# Mutating a nanobody against a Microviridae nonstructural protein

The target was a nonstructural protein from unclassified Microviridae.

Target sequence: MTQRAVLAVFDSAVQAYGQPIFVAHVGAGVRSFQDEVQRPAQDNSLHMHSEDYHLSHIADYDEETGAFTVPREGVRVLIRGKDVPKKEHQA

Starting nanobody, numbered sequentially along the chain: EVQLVESGGGLVQAGGSLRLSCAASGSISDIYMMGWYRQAPGKQRVVVASITDRGITKYSNSVKGRFTISRDNAKNTVYLQMNSLKPEDTAVYYCWLLKYDEPEYWGQGTQVTVSS

The two are predicted to dock like this:
């Protein structure tokens, strides 16, 4: 397996993507993003301001050549923070 | 593993309508999102519409107001009602499905041709 999906979270409050992450496939990143949006903590901006964020597939990376390419489907939103189900839990 | 079966494509005159269907079968638990992409000749495959398991819809700007996506969760089927079709809507339309922790799934595509 020589290709990775490159994902990044867009923060609309600052109009910028955060640090890219490399995943085996986009679904792994979607799961991780959903988990972080649902993790309650005051220092967790994805939880506290979920409506400001979305996860995008921004590139593919070839581990054998070192090449970055535009995804076949283009840069695209995979999941928005506001579309992540809220956990109905009160501590 | 998920199998996607598309139907409903064809030839239609500008201003006409088509309804696409895509049924998912196999390992259909944990489906987060279903939707439609399209690819015109020589162009990149791009999103047309998507719908989440909670019914939240999203449309590309080029189809907003003309196309409607809907989902029957009991049948694991997604539909695309395409109204007011234009020649620029001519493309292969792909059913698309996203599950958590898995690669995304794609249908084989159905041709939509809109004559002027």
């Amino acid at each position: 397996m020589t290709q990775r999906a490159v994902l990044a979270v867009f923060d609309s409050a600052v109009q910028a993507y955060g640090q890219p992450i490399f995943v085996a496939h986009v679904g792994a990143g979607v799961r991780s993003f959903q988990d972080e949006v649902q993790r309650p903590a005051q220092d967790n901006s994805l939880h506290m301001h979920s409506e400001d964020y979305h996860l995008s597939h921004i590139a593919d990376y070839d581990e054998e050549t070192g090449a970055f390419t535009v995804p076949r489907e283009g840069v695209r939103v995979l999941i928005r923070g506001k579309d992540v189900p809220k956990k109905e839990h009160q501590a | 593993e998920v199998q996607l079966v598309e139907s409903g494509g064809g030839l239609v005159q500008a201003g006409g309508s088509l309804r696409l269907s895509c049924a998912a079968s196999g390992s259909i638990s944990d489906i987060y999102m279903m939707g439609w992409y399209r690819q015109a000749p020589g162009k990149q495959r791009v999103v047309v519409a998507s719908i989440t398991d909670r019914g939240i819809t999203k449309y590309s700007n080029s189809v907003k107001g003309r196309f409607t996506i809907s989902r029957d969760n009991a049948k694991n089927t997604v539909y695309l009602q395409m109204n007011s079709l234009k020649p620029e809507d001519t493309a292969v339309y792909y059913c698309w499905l996203l599950k958590y922790d898995e690669p995304e799934y794609w249908g084989q595509g159905t041709q939509v041709t809109v004559s002027s």

All structures and binding outcomes described here were computed rather than measured.

## 1. Tyr100→Asn

Swapped into the starting design, our first baseline, Tyr100→Asn impaired predicted binding. This CDR3 tyrosine had lain against Val30, Arg31 and Gln34 on a target helix, hydrogen bonding to Gln34. With asparagine, the nanobody could not be placed reliably. The short amide probably could not cover the surface that the ring had, and tyrosine stayed.

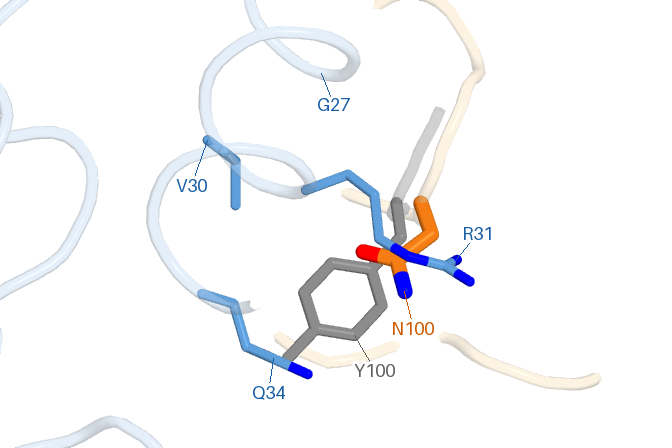
Tyr100→Asn laid onto the baseline pose near target Val30, Arg31 and Gln34, with the old side chain gray, the new one orange and target residues blue. Here and below, any dashes link polar atoms that lie close in one sampled model; the discussion ignores those that don't recur across predictions.

## 2. Trp96→Leu, Asp101→Thr and Pro103→Ile

The prediction placed these three CDR3 mutations below the baseline. Trp96 had only grazed target Arg76, Asp101 had formed a salt bridge with target Arg31, and Pro103 had rested on target His25. The variant had no dependable binding geometry. Losing either a charge pair or proline's restraint on the loop might have mattered, but the effects could not be separated.

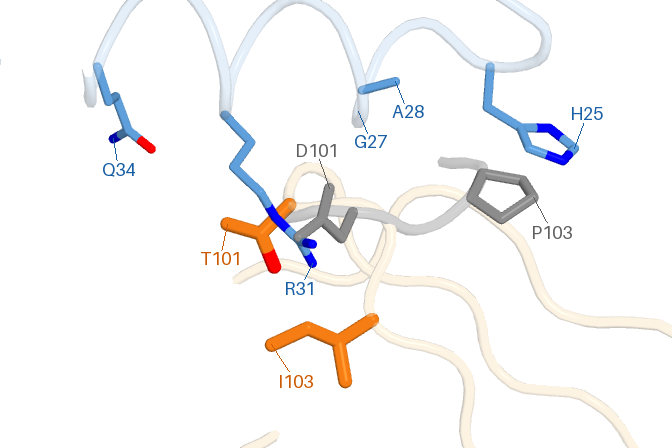
Asp101→Thr and Pro103→Ile, with target His25, Arg31 and Gln34.

## 3. Lys58→Glu

As a variant of the baseline, Lys58→Glu was predicted to be a far stronger binder. The CDR2 lysine had held its positive charge close to Arg80, on a target strand. Glutamate settled against that arginine and formed a salt bridge, apparently turning repulsion into attraction. The gain came despite the new acid's proximity to target Asp83 and the loss of the bridge from binder Asp101 to target Arg31. This variant became the baseline.

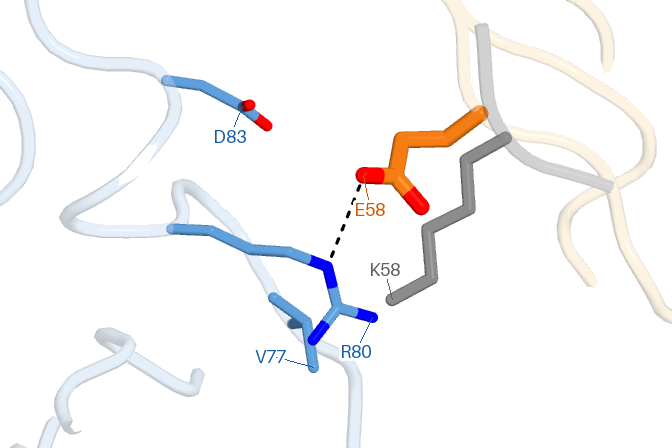
Lys58→Glu, with target Val77, Arg80 and Asp83.

## 4. Met33→Ile, Glu58→Ile and Pro103→Leu

With these mutations made, binding was expected to be much poorer. Met33 in CDR1 had brushed target Leu78, Glu58 had paired with target Arg80, and Pro103 had contacted target His25. No convincing complex emerged. Isoleucine cannot form a salt bridge, which made position 58 a natural suspect, although the other two mutations could have contributed.

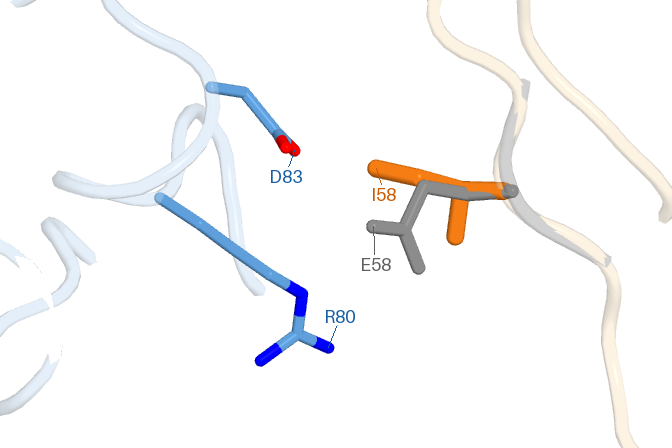
Glu58→Ile laid onto the baseline pose, with target Arg80 and Asp83.

## 5. Tyr32→Val

The modelled interaction of the Tyr32→Val variant lost strength against the baseline. In CDR1, the tyrosine had spanned target Val30 and Ile79, whereas valine kept no persistent contact and was probably too short to reach them. The nanobody also shifted, breaking two framework links: the hydrogen bond from Gln44 to the backbone of target Pro71, and the salt bridge from Arg45 to target Glu73.

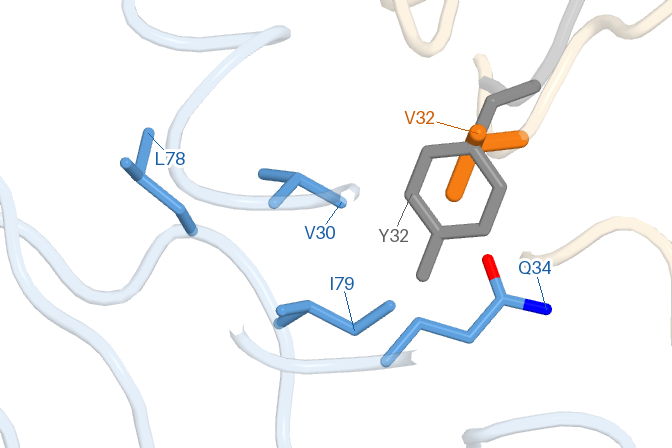
Tyr32→Val, with target Val30, Gln34, Leu78 and Ile79.

## 6. Asp30→Asn, Tyr32→Leu and Ile56→Arg

Introduced together, these mutations boosted predicted binding. Binder position 30 made no lasting contact with either side chain, and Leu32 only skimmed target Val30, Gln34 and Ile79. In CDR2, Ile56 had leaned on target Asp83; arginine formed a salt bridge there and lay along target Lys82, though near the positive charges of both Lys82 and Arg80.

Elsewhere, binder Tyr37, Thr52 and Leu98 gained contacts with target Arg76, Asp83 and Val30, respectively, while binder Glu102 lost its backbone hydrogen bond to target His25. The new salt bridge was a plausible contributor, but no mutation was isolated. All three were carried forward.

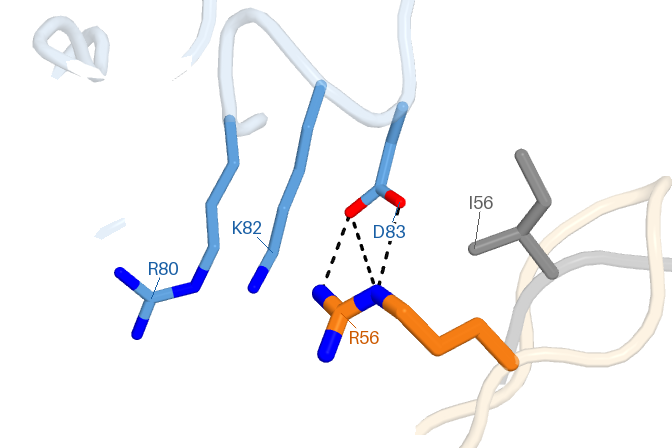
Ile56→Arg, with target Arg80, Lys82 and Asp83.

## 7. Arg56→Trp

The calculation put Arg56→Trp far below the baseline. Where arginine had engaged target Lys82 and Asp83, tryptophan made only glancing contact with them and with Arg80. Farther away, binder Tyr37 lost its packing against target Arg76, and binder Tyr100 lost a hydrogen bond to target Asp35. The large, rigid indole seemed a poor fit for this charged patch.

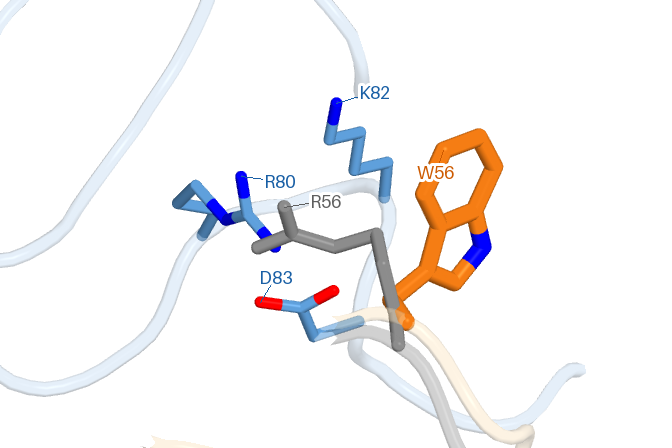
Arg56→Trp, with target Arg80, Lys82 and Asp83.

## 8. Arg54→Glu, Glu58→Ser and Leu98→Arg

This triple variant was predicted to be a much weaker binder than the baseline. Arg54 in CDR2 had hydrogen bonded to the backbone of target Lys82 and Asp83, Glu58 had bridged to target Arg80, and Leu98 in CDR3 had covered target Val30. The model could not settle on an orientation. Each change was potentially costly: an acid near Asp83, a lost partner for Arg80, and a charge against a hydrophobic side chain.

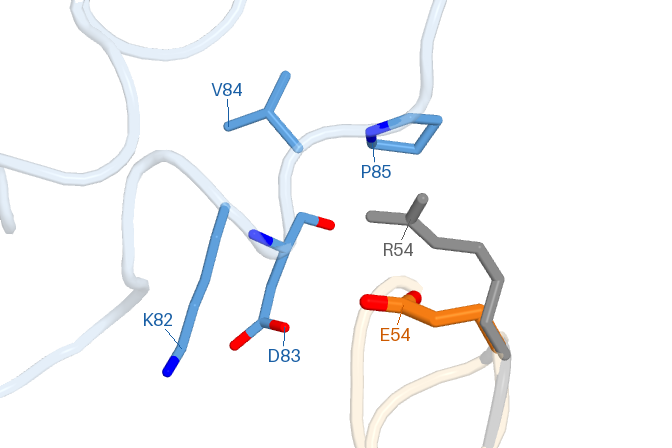
Arg54→Glu laid onto the baseline pose, with target Lys82, Asp83, Val84 and Pro85.

## 9. Leu32→Pro, Thr52→Ser and Arg56→Gly

With these three mutations, binding was likely to be comparable. Pro32 touched the target as lightly as leucine had, and Ser52 preserved threonine's contact with target Asp83. Gly56 gave up the salt bridge to that aspartate.

Binder Met33 and Arg54 picked up contacts with target Ile79 and Pro85, Leu98 left target Val30, and Tyr100 traded its hydrogen bond from target Asp35 to Gln34. These changes may have balanced out, and the Arg56 bridge appeared dispensable in this combination. The baseline was kept.

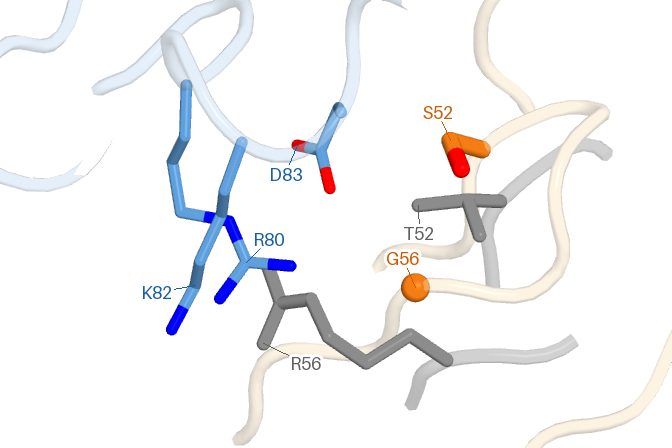
Arg56→Gly and Thr52→Ser, with target Arg80, Lys82 and Asp83.

## 10. Glu102→Ser

The computed interaction of the Glu102→Ser variant gained strength over the baseline. This CDR3 glutamate had been at the fringe of target His25 and Gly27, and serine merely brushed His25. The larger changes lay elsewhere: binder Leu32 closed onto target Gly27 and Val30, and Met33 onto target Ile79. Binder Arg56 no longer crowded the charges of target Arg80 and Lys82, though Thr52 lost contact with target Asp83. A smaller, neutral residue may have let the loops seat more closely. This became the baseline.

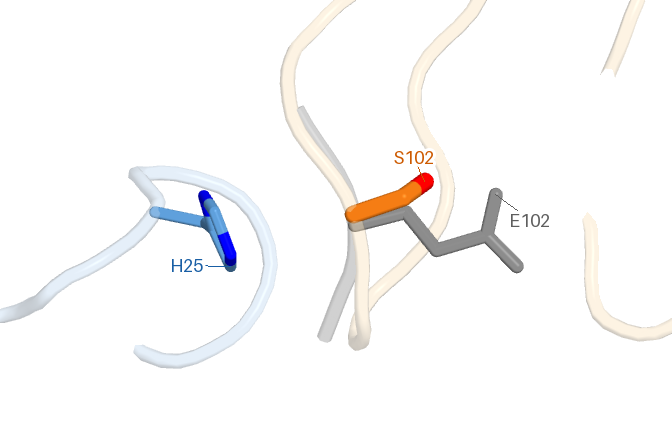
Glu102→Ser beside target His25, with the previous binder laid onto the new pose.

## 11. Ser102→His

Placed in the new baseline, Ser102→His severely impaired predicted binding. Serine had scarcely reached target His25, whereas histidine made a backbone hydrogen bond to it. Binder Arg56 and Asp101 also regained salt bridges to target Asp83 and Arg31. However, binder Leu32 came off target Gly27 and Val30, and Arg45 lost its bridge to target Glu73. The added polar links apparently did not make up for the disturbed seating.

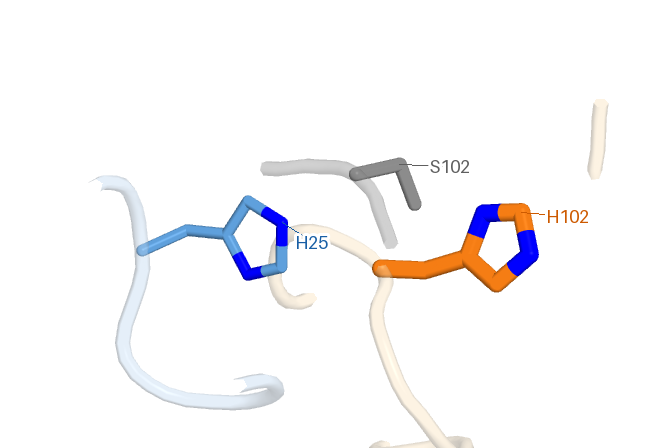
Ser102→His beside target His25.

## 12. Arg56→Pro

Modelling placed Arg56→Pro below the baseline. In this background, Arg56 had contacted target Asp83 and hydrogen bonded to the backbone of target Lys82. Proline kept the contact but lost the bond. Since glycine had been tolerated here alongside other mutations, proline's constraint on the CDR2 backbone may have mattered as well as the missing hydrogen bond.

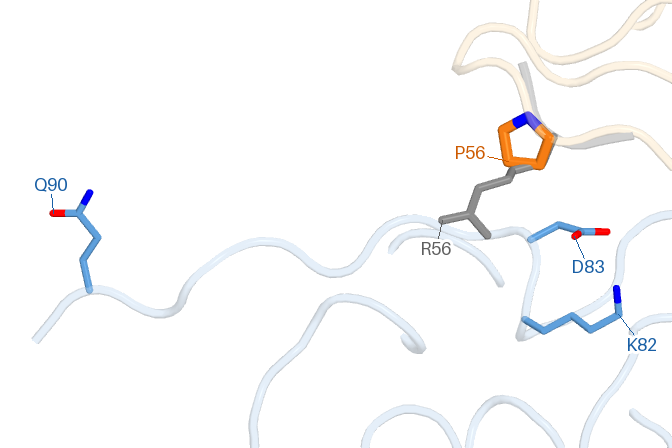
Arg56→Pro, with target Lys82, Asp83 and Gln90.

## 13. Leu32→Gln

The Leu32→Gln variant was predicted to bind far more weakly than the baseline. Leucine had fitted against Gly27 and Val30 on the target helix, and with glutamine the binding mode became uncertain. The two side chains are similar in size, so polarity was the likelier problem: an amide would shed water to meet a surface offering little in return.

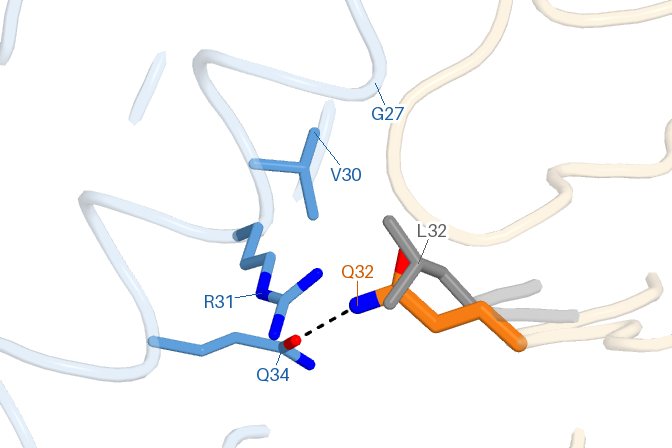
Leu32→Gln, with target Gly27, Val30, Arg31 and Gln34.

## 14. Leu32→Thr, Leu98→Tyr and Tyr100→Arg

If these mutations were made, binding was expected to be much poorer. Both leucines had covered target Gly27 and Val30. Tyr100 had lain along target Arg31 and hydrogen bonded to it, while its backbone bonded to that of target Ala28. No reliable complex was found. The variant altered both hydrophobic contacts and put a positive charge near Arg31, so no single cause could be assigned.

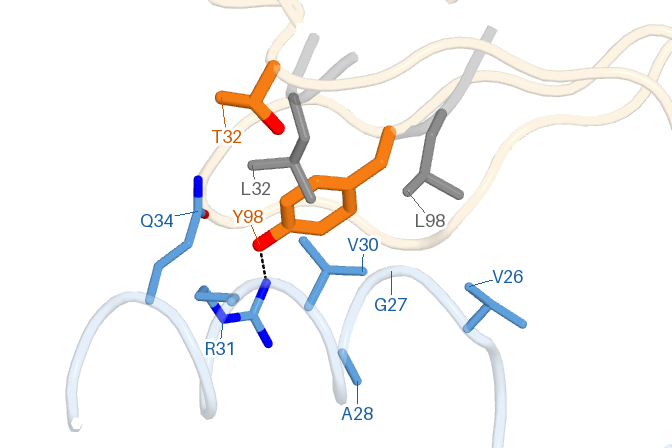
Leu98→Tyr and Leu32→Thr, with target Val26, Gly27, Val30 and Arg31.

## 15. Ser102→Phe

The predicted interaction of the Ser102→Phe variant lost a great deal of strength. Like histidine, phenylalanine replaced serine's faint contact with a backbone hydrogen bond to target His25. The nanobody moved, pulling Leu32 and Leu98 off target Gly27 and Glu58 off target Asp83. Two different rings had now loosened the packing on the helix, suggesting that bulk at position 102 interfered with it.

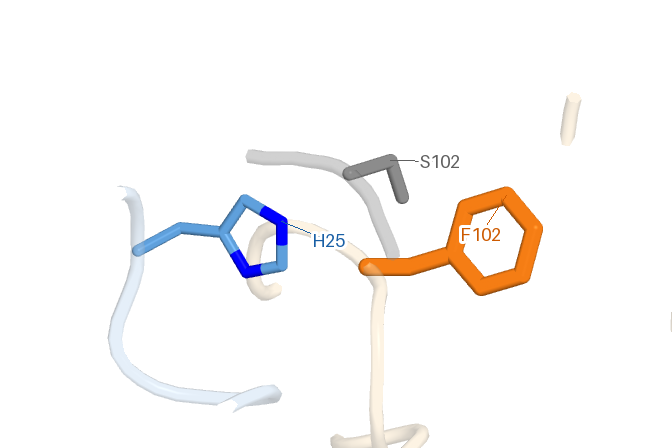
Ser102→Phe beside target His25.

## 16. Pro103→Ser

Substituted into the baseline, Pro103→Ser sharply reduced predicted binding. Proline had sat against target His25, but serine held no consistent contact, and the nanobody changed position. Binder Leu32 left target Gly27 and Val30, and Met33 left target Ile79. New contacts formed, including binder Trp96 against target Arg76 and a backbone hydrogen bond from Tyr100 to target His25, without rescuing the variant. Proline probably both supplied a contact and held CDR3 in shape.

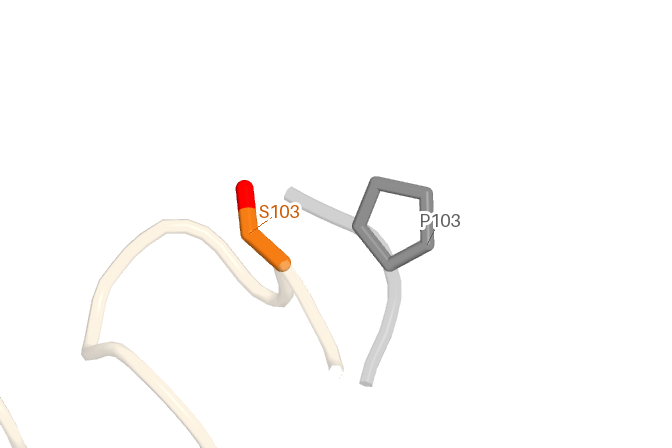
Pro103→Ser, with the baseline binder laid onto the new pose and no target residue close enough to draw.

## 17. Leu98→Ile

The prediction put Leu98→Ile far below the baseline. Leucine had touched both Gly27 and Val30 of the target, while isoleucine retained only Val30. The isomers differ in where they branch, so the site appeared sensitive to shape as well as hydrophobicity. Still, that one lost contact did not fully explain so large a drop.

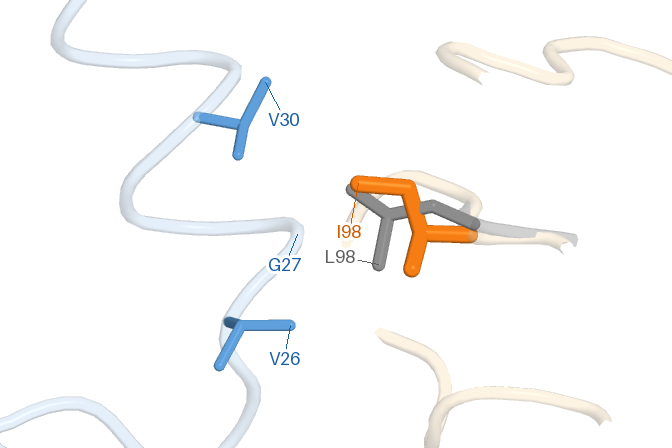
Leu98→Ile, with target Val26, Gly27 and Val30.

## 18. Thr57→Pro, Ser102→Thr and Pro103→Ile

As a variant of the baseline, this combination was computed to be a much weaker binder. Thr57 in CDR2 and Ser102 had made only marginal contacts, with target Asp83 and His25 respectively, while Pro103 had pressed against His25. The variant could not be positioned with confidence. The decline was consistent with Pro103→Ser, although the new CDR2 proline or the branching at position 102 might also have hurt.

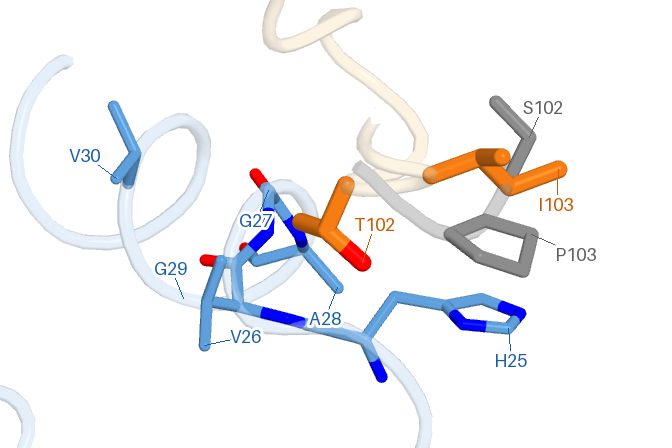
Ser102→Thr and Pro103→Ile laid onto the baseline pose, with target His25, Val26, Gly27 and Ala28.

## The best design and the target's preferences

The best design was variant 10, carrying Asp30→Asn, Tyr32→Leu, Ile56→Arg, Lys58→Glu and Glu102→Ser. It was predicted to bind far better than the starting nanobody, through a confidently modelled interface.

Final sequence: EVQLVESGGGLVQAGGSLRLSCAASGSISNILMMGWYRQAPGKQRVVVASITDRGRTEYSNSVKGRFTISRDNAKNTVYLQMNSLKPEDTAVYYCWLLKYDSPEYWGQGTQVTVSS

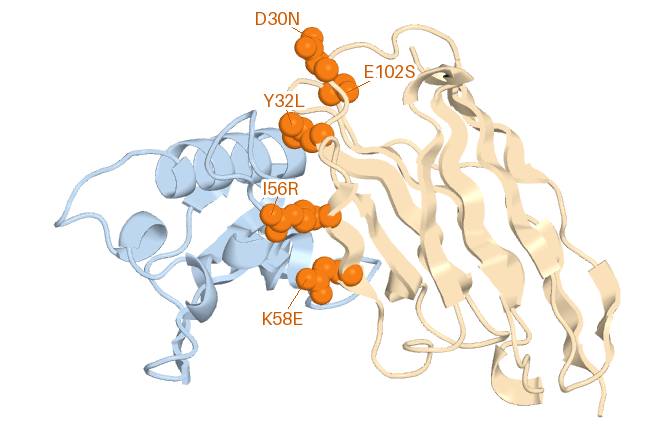
The final complex, with the target pale blue, the binder pale orange and side chains that differ from the start shown as orange spheres.

The predictions most clearly favored an acid at binder position 58, where glutamate ultimately bridged to both Arg80 and Lys82 of the target. Nearby, Arg56 reached the target's Lys82 backbone and Asp83, and did better than tryptophan or proline, though glycine was tolerated in one combination.

Against the target helix, they favored nonpolar side chains of the right shape: leucines at binder positions 32 and 98 over Gly27 and Val30, with Tyr100 along Arg31 and Met33 on the adjacent strand at Ile79. Near target His25, they preferred a small serine at position 102 followed by Pro103.

The rest of the interface involved target Glu73, met by framework Tyr37, Gln44, Arg45 and Trp106, and target Arg76, met by Tyr37 and CDR3 Glu104. These binder residues were never mutated, so their importance was inferred from contacts alone.

The predictions argued against lysine at binder position 58, glutamine or valine at 32, isoleucine at 98, asparagine at 100, rings at 102 and replacing Pro103. Above all, they favored matching the charge of target Arg80 while keeping close hydrophobic packing on the helix, which extra polar contacts elsewhere did not replace.